The DUF3833 domain-containing protein from an uncultured Sphingomonas sp. posed a problem of mixed chemistry. Its site lay largely on strands rich in leucine, valine and methionine, with lysines and arginines among them, so a binder had to meet greasy side chains and positive charges together.

Target sequence: MARVPALACLGLLLGSCTSVRLPADGRVQFDPIRYFAGWSHGTGTLRITLSAPQRVLVESVGTPLPGGGLRLRQSVQQGEKAPRTREWRIVRVGPDRYSGTLTDAAGPVTITTAGPRAVIHYRMPGGMAVSQQLALQADGRTLLNHMTVTKWNVRVARLDETIRKLD

Starting 74-residue minibinder: HLSPEKRRKIKVILILMYLFLNGEDPGDHPFGGLGDILKELKKKAKKEAGDDSEEFKAAMFSLFRDMIIKVLKE

In silico complex, binder last:
Amino acid sequence: MARVPALACLGLLLGSCTSVRLPADGRVQFDPIRYFAGWSHGTGTLRITLSAPQRVLVESVGTPLPGGGLRLRQSVQQGEKAPRTREWRIVRVGPDRYSGTLTDAAGPVTITTAGPRAVIHYRMPGGMAVSQQLALQADGRTLLNHMTVTKWNVRVARLDETIRKLD
Amino acid sequence: HLSPEKRRKIKVILILMYLFLNGEDPGDHPFGGLGDILKELKKKAKKEAGDDSEEFKAAMFSLFRDMIIKVLKE
């Protein structure tokens, strides 16, 4: 793919850009509302720039919203810190598009899907941007997540997480 | 000549200096992390400077300088 330098910049502007391509099987389909309904568990490594790597544990439960969509509540344990909760509210707004909210996000959450893959984008207060690449594995239950956090387009943190659907 | 990773780390240190100088709160985000770094730097600087505000600022800039030097020596 040596011919994509200008398109990579354009992809960033359109919210489809990724810096890492996770493995995926094109025969599985990822639907975040269906996948996150019920219980799931994530483990990963958080790398904050200038800091030692930290383990991350995420326990998640999704329940239906009145009128459709999903409420996803997460308990996030970062290293030795006390767990913290956050809540997503997600609705489908098109065949491959979802919109929603997240605790502490400074604006809308957007999710775009393509087969086994998804990209999540949202902003946090303080001029932080978050991008997540998700890839559902062939078993339909293991979901890889690569997250980056940037300020002024400088990467300040990344998370590499494996999520498992429990039910 | 600095590697891309060293340049990125230097940029992050400069962002932290900017946040400190402007009294900006980077927020409390479960995954990232500038707020955590700044809190730890302030805690260390306060331990060294006590309640003296001029000594606190000097300690903070000494910490930023030391981080830059450490990155350059990697």

All structures here were modelled, and every binding outcome is a computed prediction, not a measurement. The starting binder reached the target through its first helix, the following loop and the start of its second helix. Below, target residues are labelled as such, and all others are the binder's.

The first candidate carried tyrosine in place of His29, a loop residue resting against target Met124. This variant was predicted to bind more avidly than the starting design and became the baseline. Tyr29 kept that contact and also reached target Asp104 and Pro125, while the Asp28 backbone gained a hydrogen bond to target Arg84. The larger ring probably covered this patch more fully.

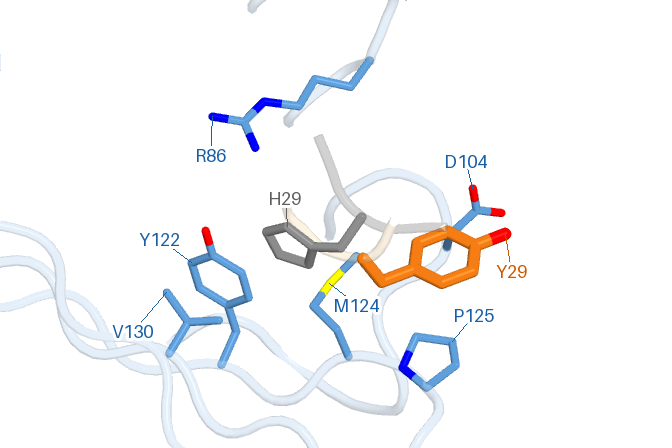
Tyrosine in place of His29 near target Asp104, Met124 and Pro125, with the old side chain gray, the new one orange and target residues blue. Dashes in these pictures mark polar contacts in a single prediction; a bond that most other predictions lack is treated as absent in the text.

Alanine in place of Val12 shortened a first-helix side chain lying against target Thr49 and Leu50. The substitution was classed as reducing predicted affinity. Ala12 touched the same partners, presumably less snugly, and the Asp28 backbone hydrogen bond was lost.

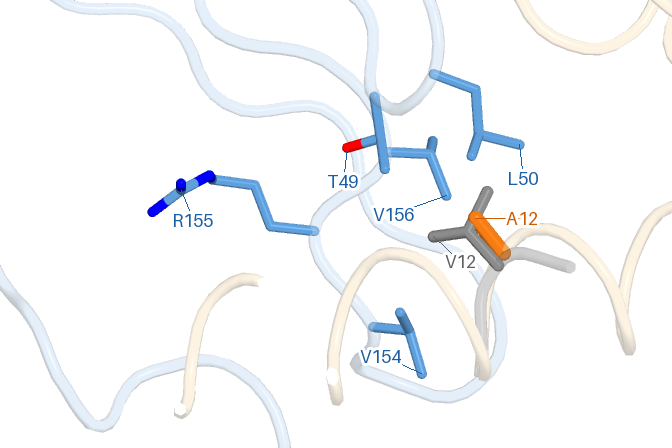
Alanine in place of Val12, near target Thr49 and Leu50.

Next came lysine in place of Arg8, valine in place of Ile15 and isoleucine in place of Met67. In the first helix, Arg8 had hydrogen-bonded to target Thr49 and the backbone of target Arg155, and Ile15 had met target Lys151, Trp152 and Val154. Met67, in the third helix, had grazed target Leu50. Predicted binding was greatly diminished. Lys8 made neither hydrogen bond yet stayed near the like charge of target Arg155, Val15 lost target Val154, and Ile67 had no lasting contact. The first two changes plausibly shared the cost.

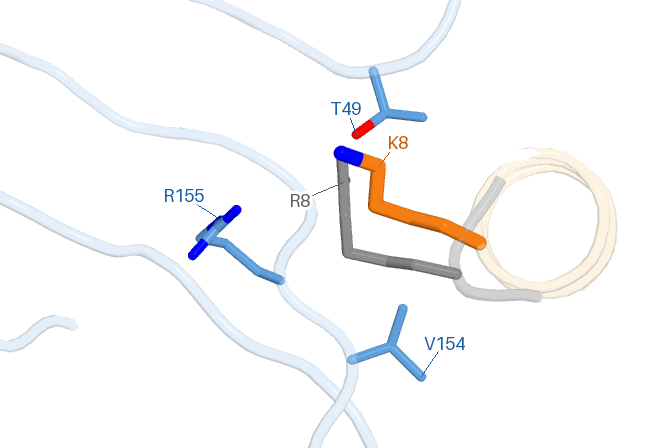
Lysine in place of Arg8, near target Thr49, Val154 and Arg155.

Another candidate put isoleucine in place of Val12 and methionine in place of both Tyr18 and Leu19. These first-helix residues had touched target Thr49 and Leu50, target Trp152 and, faintly, target Lys151, respectively. The set seemed to leave predicted affinity about where it was, and was not kept. Ile12 traded target Leu50 for target Val154 and Val156, Met18 retained target Trp152, and Met19 settled against target Lys151. Glu24 gained a salt bridge to that lysine while Ile13 lost target Leu50, so gains and losses may have cancelled.

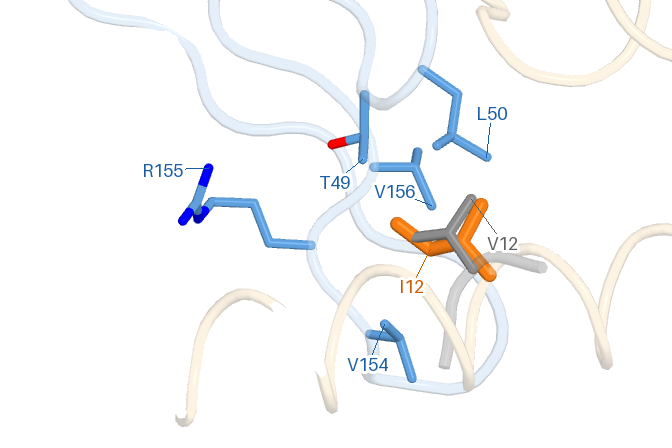
Isoleucine in place of Val12, near target Thr49, Leu50, Val154 and Val156.

Methionine in place of Phe64 altered a third-helix position with no persistent target contact. Binding was expected to stay level with the baseline, which was retained. Met64 likewise stayed off the interface.

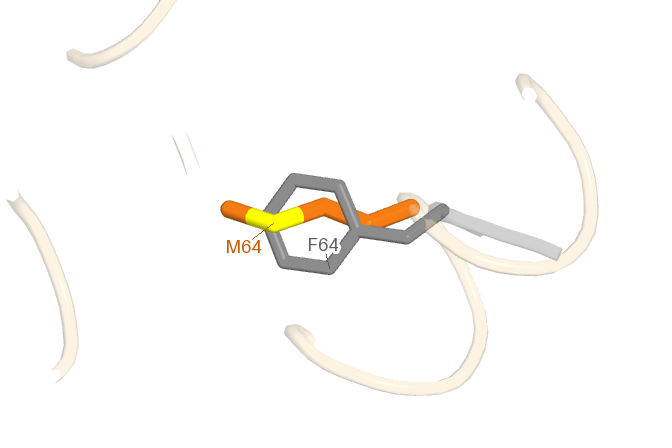
Methionine in place of Phe64, with no target residue close enough to draw.

Alanine in place of Arg8 came with methionine in place of Lys11 and glycine in place of Asp28. Arg8 had made its hydrogen bonds, Lys11 had leaned on target Val154, and Asp28 had bonded through its backbone to target Arg84. Together they sharply reduced predicted affinity. The binder shifted, Ala8 and Gly28 only skimmed the target, and Tyr29 left target Met124 and Pro125, although Met11 added target Trp152. Removing polar anchors from both helix and loop may have unsettled the pose.

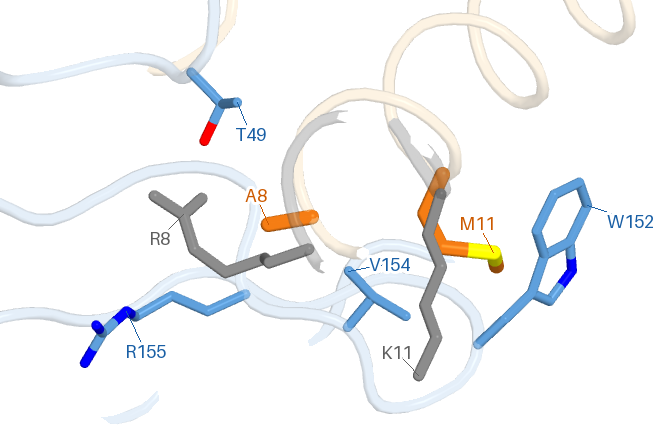
Alanine in place of Arg8 and methionine in place of Lys11, near target Thr49, Trp152, Val154 and Arg155.

Isoleucine in place of Arg7 changed a first-helix residue that made no regular contact with the target. The variant was judged likely to bind about as well as the baseline, and was not adopted. Ile7 found no partner either, which probably explained the tolerance.

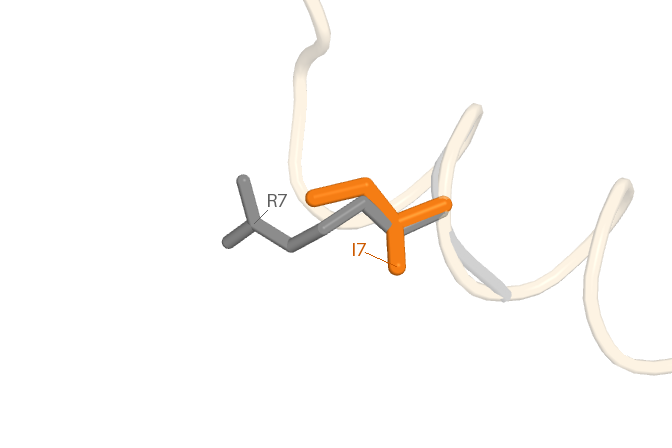
Isoleucine in place of Arg7, with no target residue within drawing range.

Glutamine in place of Leu16 made a first-helix position polar where leucine had only brushed target Leu50. It was classed as strongly affinity-reducing in the prediction. The binder could no longer be placed reliably on the target. So faint a contact did not explain this, but Leu16 may have supported the binder's own hydrophobic core.

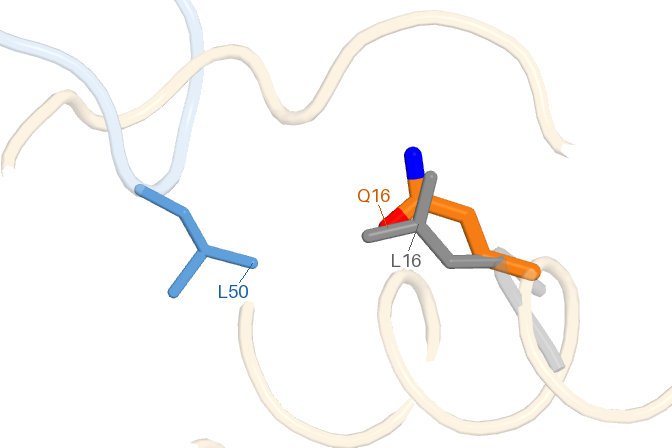
Glutamine in place of Leu16 near target Leu50, with the variant laid onto the earlier pose.

The following candidate combined asparagine in place of Val12, glutamate in place of Tyr29 and glutamine in place of Asp36. Val12 had contacted target Thr49 and Leu50, Tyr29 had covered target Asp104, Met124 and Pro125, and second-helix Asp36 had formed a salt bridge with target Lys81. Modelled binding was severely diminished. No trustworthy arrangement emerged, leaving the cause open: nonpolar surface was removed, an acid was introduced where it might face target Asp104, and a paired charge was erased.

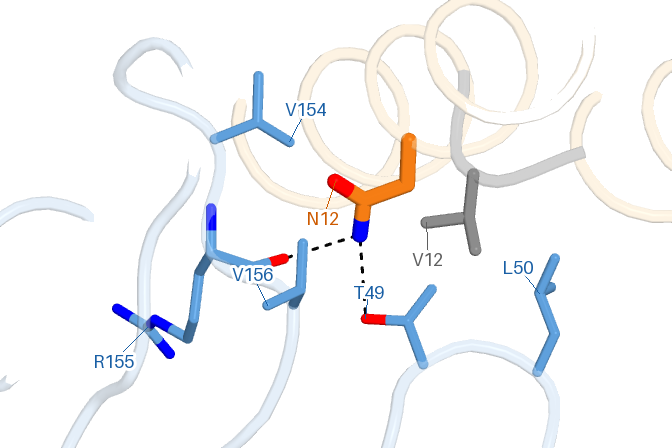
Asparagine in place of Val12, near target Thr49 and Leu50.

Lysine in place of Leu34 put a charge in the second helix, where leucine had nestled against target Met128 and Val156. This appeared to leave predicted affinity lower. Lys34 held no lasting contact, Tyr29 moved from target Met124 and Pro125 to target Ile48, Met128 and Ala157, and the Asp28 backbone bond disappeared. The nonpolar patch probably could not repay the cost of burying a charge.

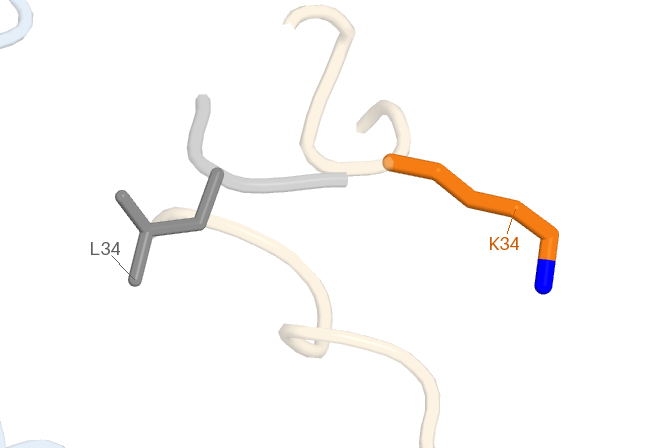
Lysine in place of Leu34, with the old binder laid onto the new pose and no target residue near enough to draw.

Valine in place of Ile15 was then tried alone, at the position touching target Lys151, Trp152 and Val154. Binding was expected to decrease relative to the baseline. Val15 again missed target Val154, and the Asp28 backbone bond was lost. One carbon of reach seemed to matter, though the drop was smaller than when positions 8 and 67 changed too.

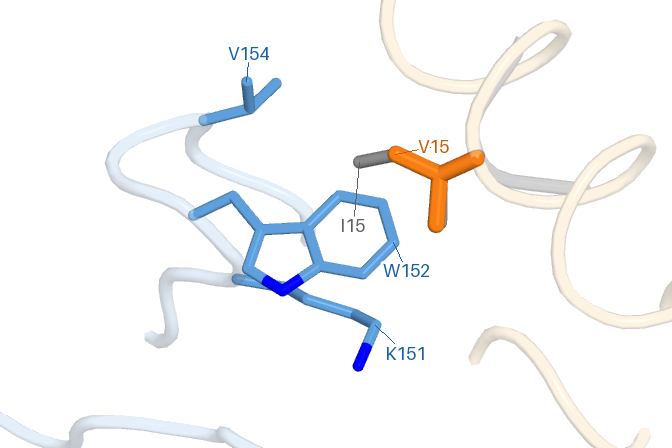
Valine in place of Ile15, near target Lys151, Trp152 and Val154.

Glutamine in place of Arg8 was joined by tyrosine in place of Lys11 and phenylalanine in place of Ile15. Arg8 had bonded to target Thr49 and Arg155, Lys11 had touched target Val154, and Ile15 had spanned target Lys151, Trp152 and Val154. The substitutions greatly reduced computed affinity. Gln8 kept only the bond to the target Arg155 backbone, Tyr11 retained its partner, and Phe15 exchanged target Val154 for target Met128. The binder moved, and Phe31 lost target Leu159. Weaker anchoring and added bulk may both have contributed.

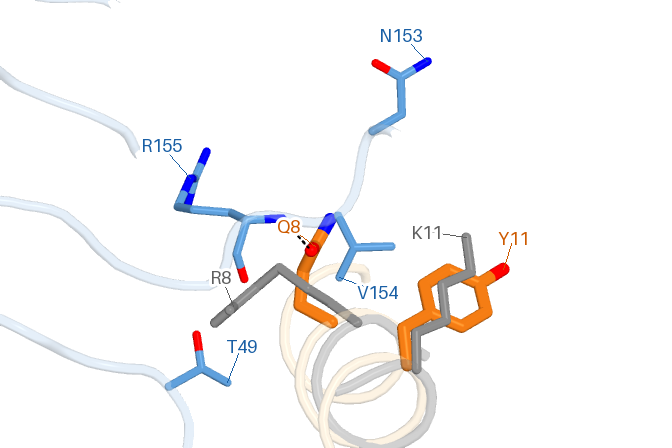
Glutamine in place of Arg8 and tyrosine in place of Lys11, near target Thr49, Val154 and Arg155.

Phenylalanine in place of Leu19 came with isoleucine in place of Gly32 and leucine in place of Phe61. Leu19 had grazed target Lys151, Gly32 in the loop had skimmed target Gln78, Lys81 and Arg84, and third-helix Phe61 had no regular partner. The variant was predicted to bind more avidly than the baseline and replaced it, with Tyr29 carried along. Phe19 lay against target Gly126, Met128 and Lys151, Ile32 met target Met128 and Val149, and Leu61 stayed clear. Tyr18 also reached target Lys151, and Asp28 gained a salt bridge to target Lys81. Fuller burial around target Met128 was a plausible cause, but no substitution was tested alone.

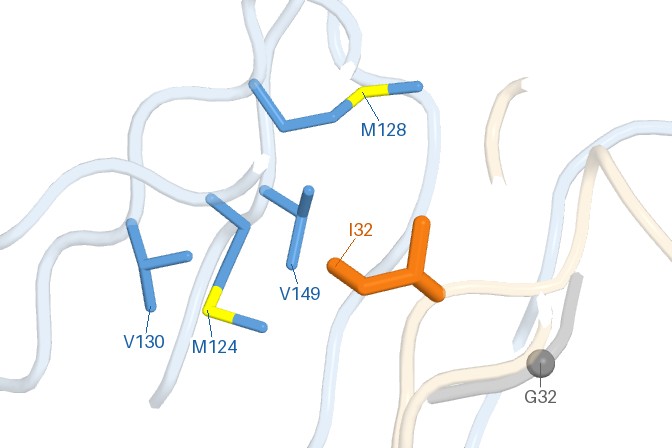
Isoleucine in place of Gly32 near target Met128 and Val149, with the old binder laid onto the new pose.

Arginine in place of Leu34 revisited the contact with target Met128 and Val156. Against the new baseline, it was classed as lowering predicted affinity. Arg34 touched target Ile48 and Val156 and hydrogen-bonded to the backbone of target Thr49, but gave up target Met128. As with lysine, a charge seemed a poor exchange for leucine's nonpolar fit.

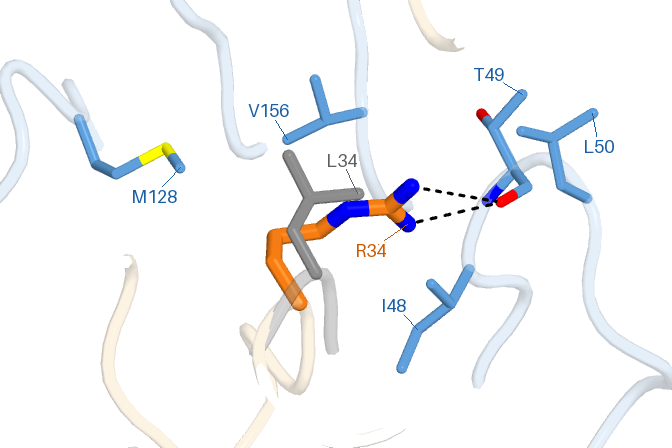
Arginine in place of Leu34, near target Ile48, Thr49, Met128 and Val156.

Lysine in place of Leu16 changed the residue that lightly touched target Leu50. Predicted binding was heavily diminished. Lys16 merely grazed target Thr49, and Leu34 picked up target Ile48, neither of which explained the loss. Taken with the glutamine result, this suggested that the helices needed a nonpolar residue here to hold their shape.

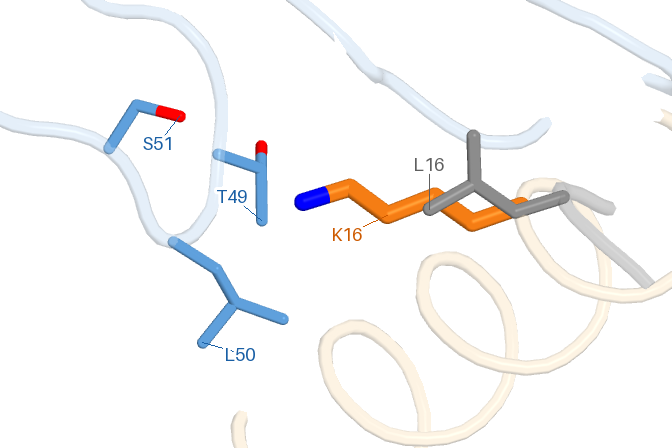
Lysine in place of Leu16, near target Thr49, Leu50 and Ser51.

Lysine in place of Gly23 added a long side chain at a loop position lacking any consistent target contact. It appeared to leave modelled affinity essentially unchanged, and the baseline stood. Lys23 also stayed clear of the target.

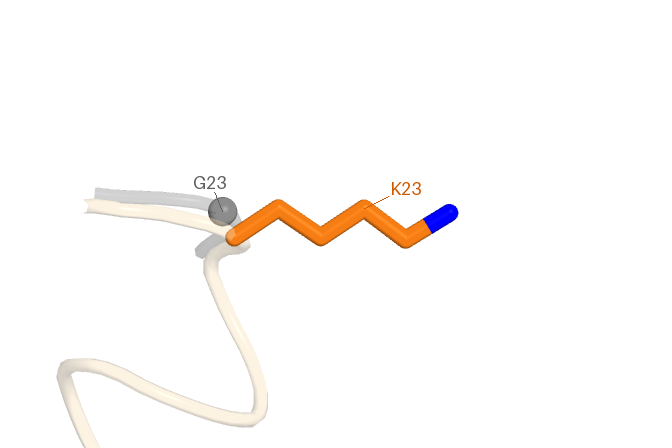
Lysine in place of Gly23, with no target residue close enough to show.

Serine in place of Gly33 was combined with methionine in place of Leu34 and leucine in place of Met67. Gly33, in the second helix, had brushed target Ile48, Leu34 had met target Met128 and Val156, and Met67 had grazed target Leu50. Binding was expected to fall steeply relative to the baseline. Ser33 and Leu67 made no lasting contacts, while Met34 left target Met128 and spread across target Thr49, Lys151, Trp152 and Val156. The binder shifted and Arg8 lost both hydrogen bonds, which may have outweighed the new contacts.

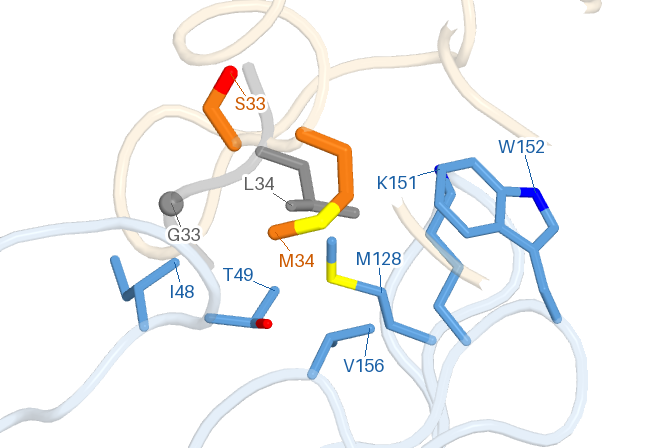
Methionine in place of Leu34 and serine in place of Gly33, near target Ile48, Thr49, Lys151, Trp152 and Val156.

The best design overall carried Phe19, Tyr29, Ile32 and Leu61. It was predicted to bind far better than the starting design, with a confidently modelled interface.

Final sequence: HLSPEKRRKIKVILILMYFFLNGEDPGDYPFIGLGDILKELKKKAKKEAGDDSEEFKAAMLSLFRDMIIKVLKE

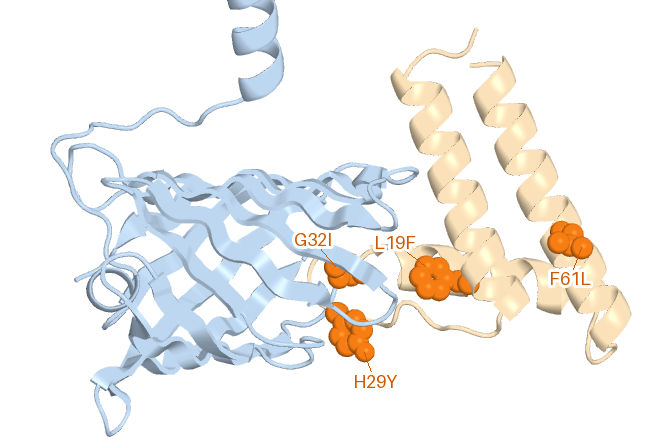
The final complex, with the target pale blue, the binder pale orange and side chains that differ from the start as orange spheres.

The predictions favored broad nonpolar coverage held by a few polar anchors. That meant tyrosine at binder position 29 over target Met124 and Pro125, isoleucine at 15 reaching target Val154, valine or possibly isoleucine at 12, and leucine at 16 and 34. Phe19 and Ile32, both beside target Met128, were favored as part of a set. Phe31, never varied, sat among target Leu46, Val56, Val76, Met147 and Leu159. Arg8 hydrogen-bonded to target Thr49 and the target Arg155 backbone, and every candidate replacing it fared much worse, though always with other substitutions. The acids at 28 and 36 suited target Lys81 and Arg84. Positions 7, 23 and 64 tolerated the changes tried. The predictions weighed against shortening 12 or 15, placing a positive charge at 34, and putting a polar or charged side chain at 16.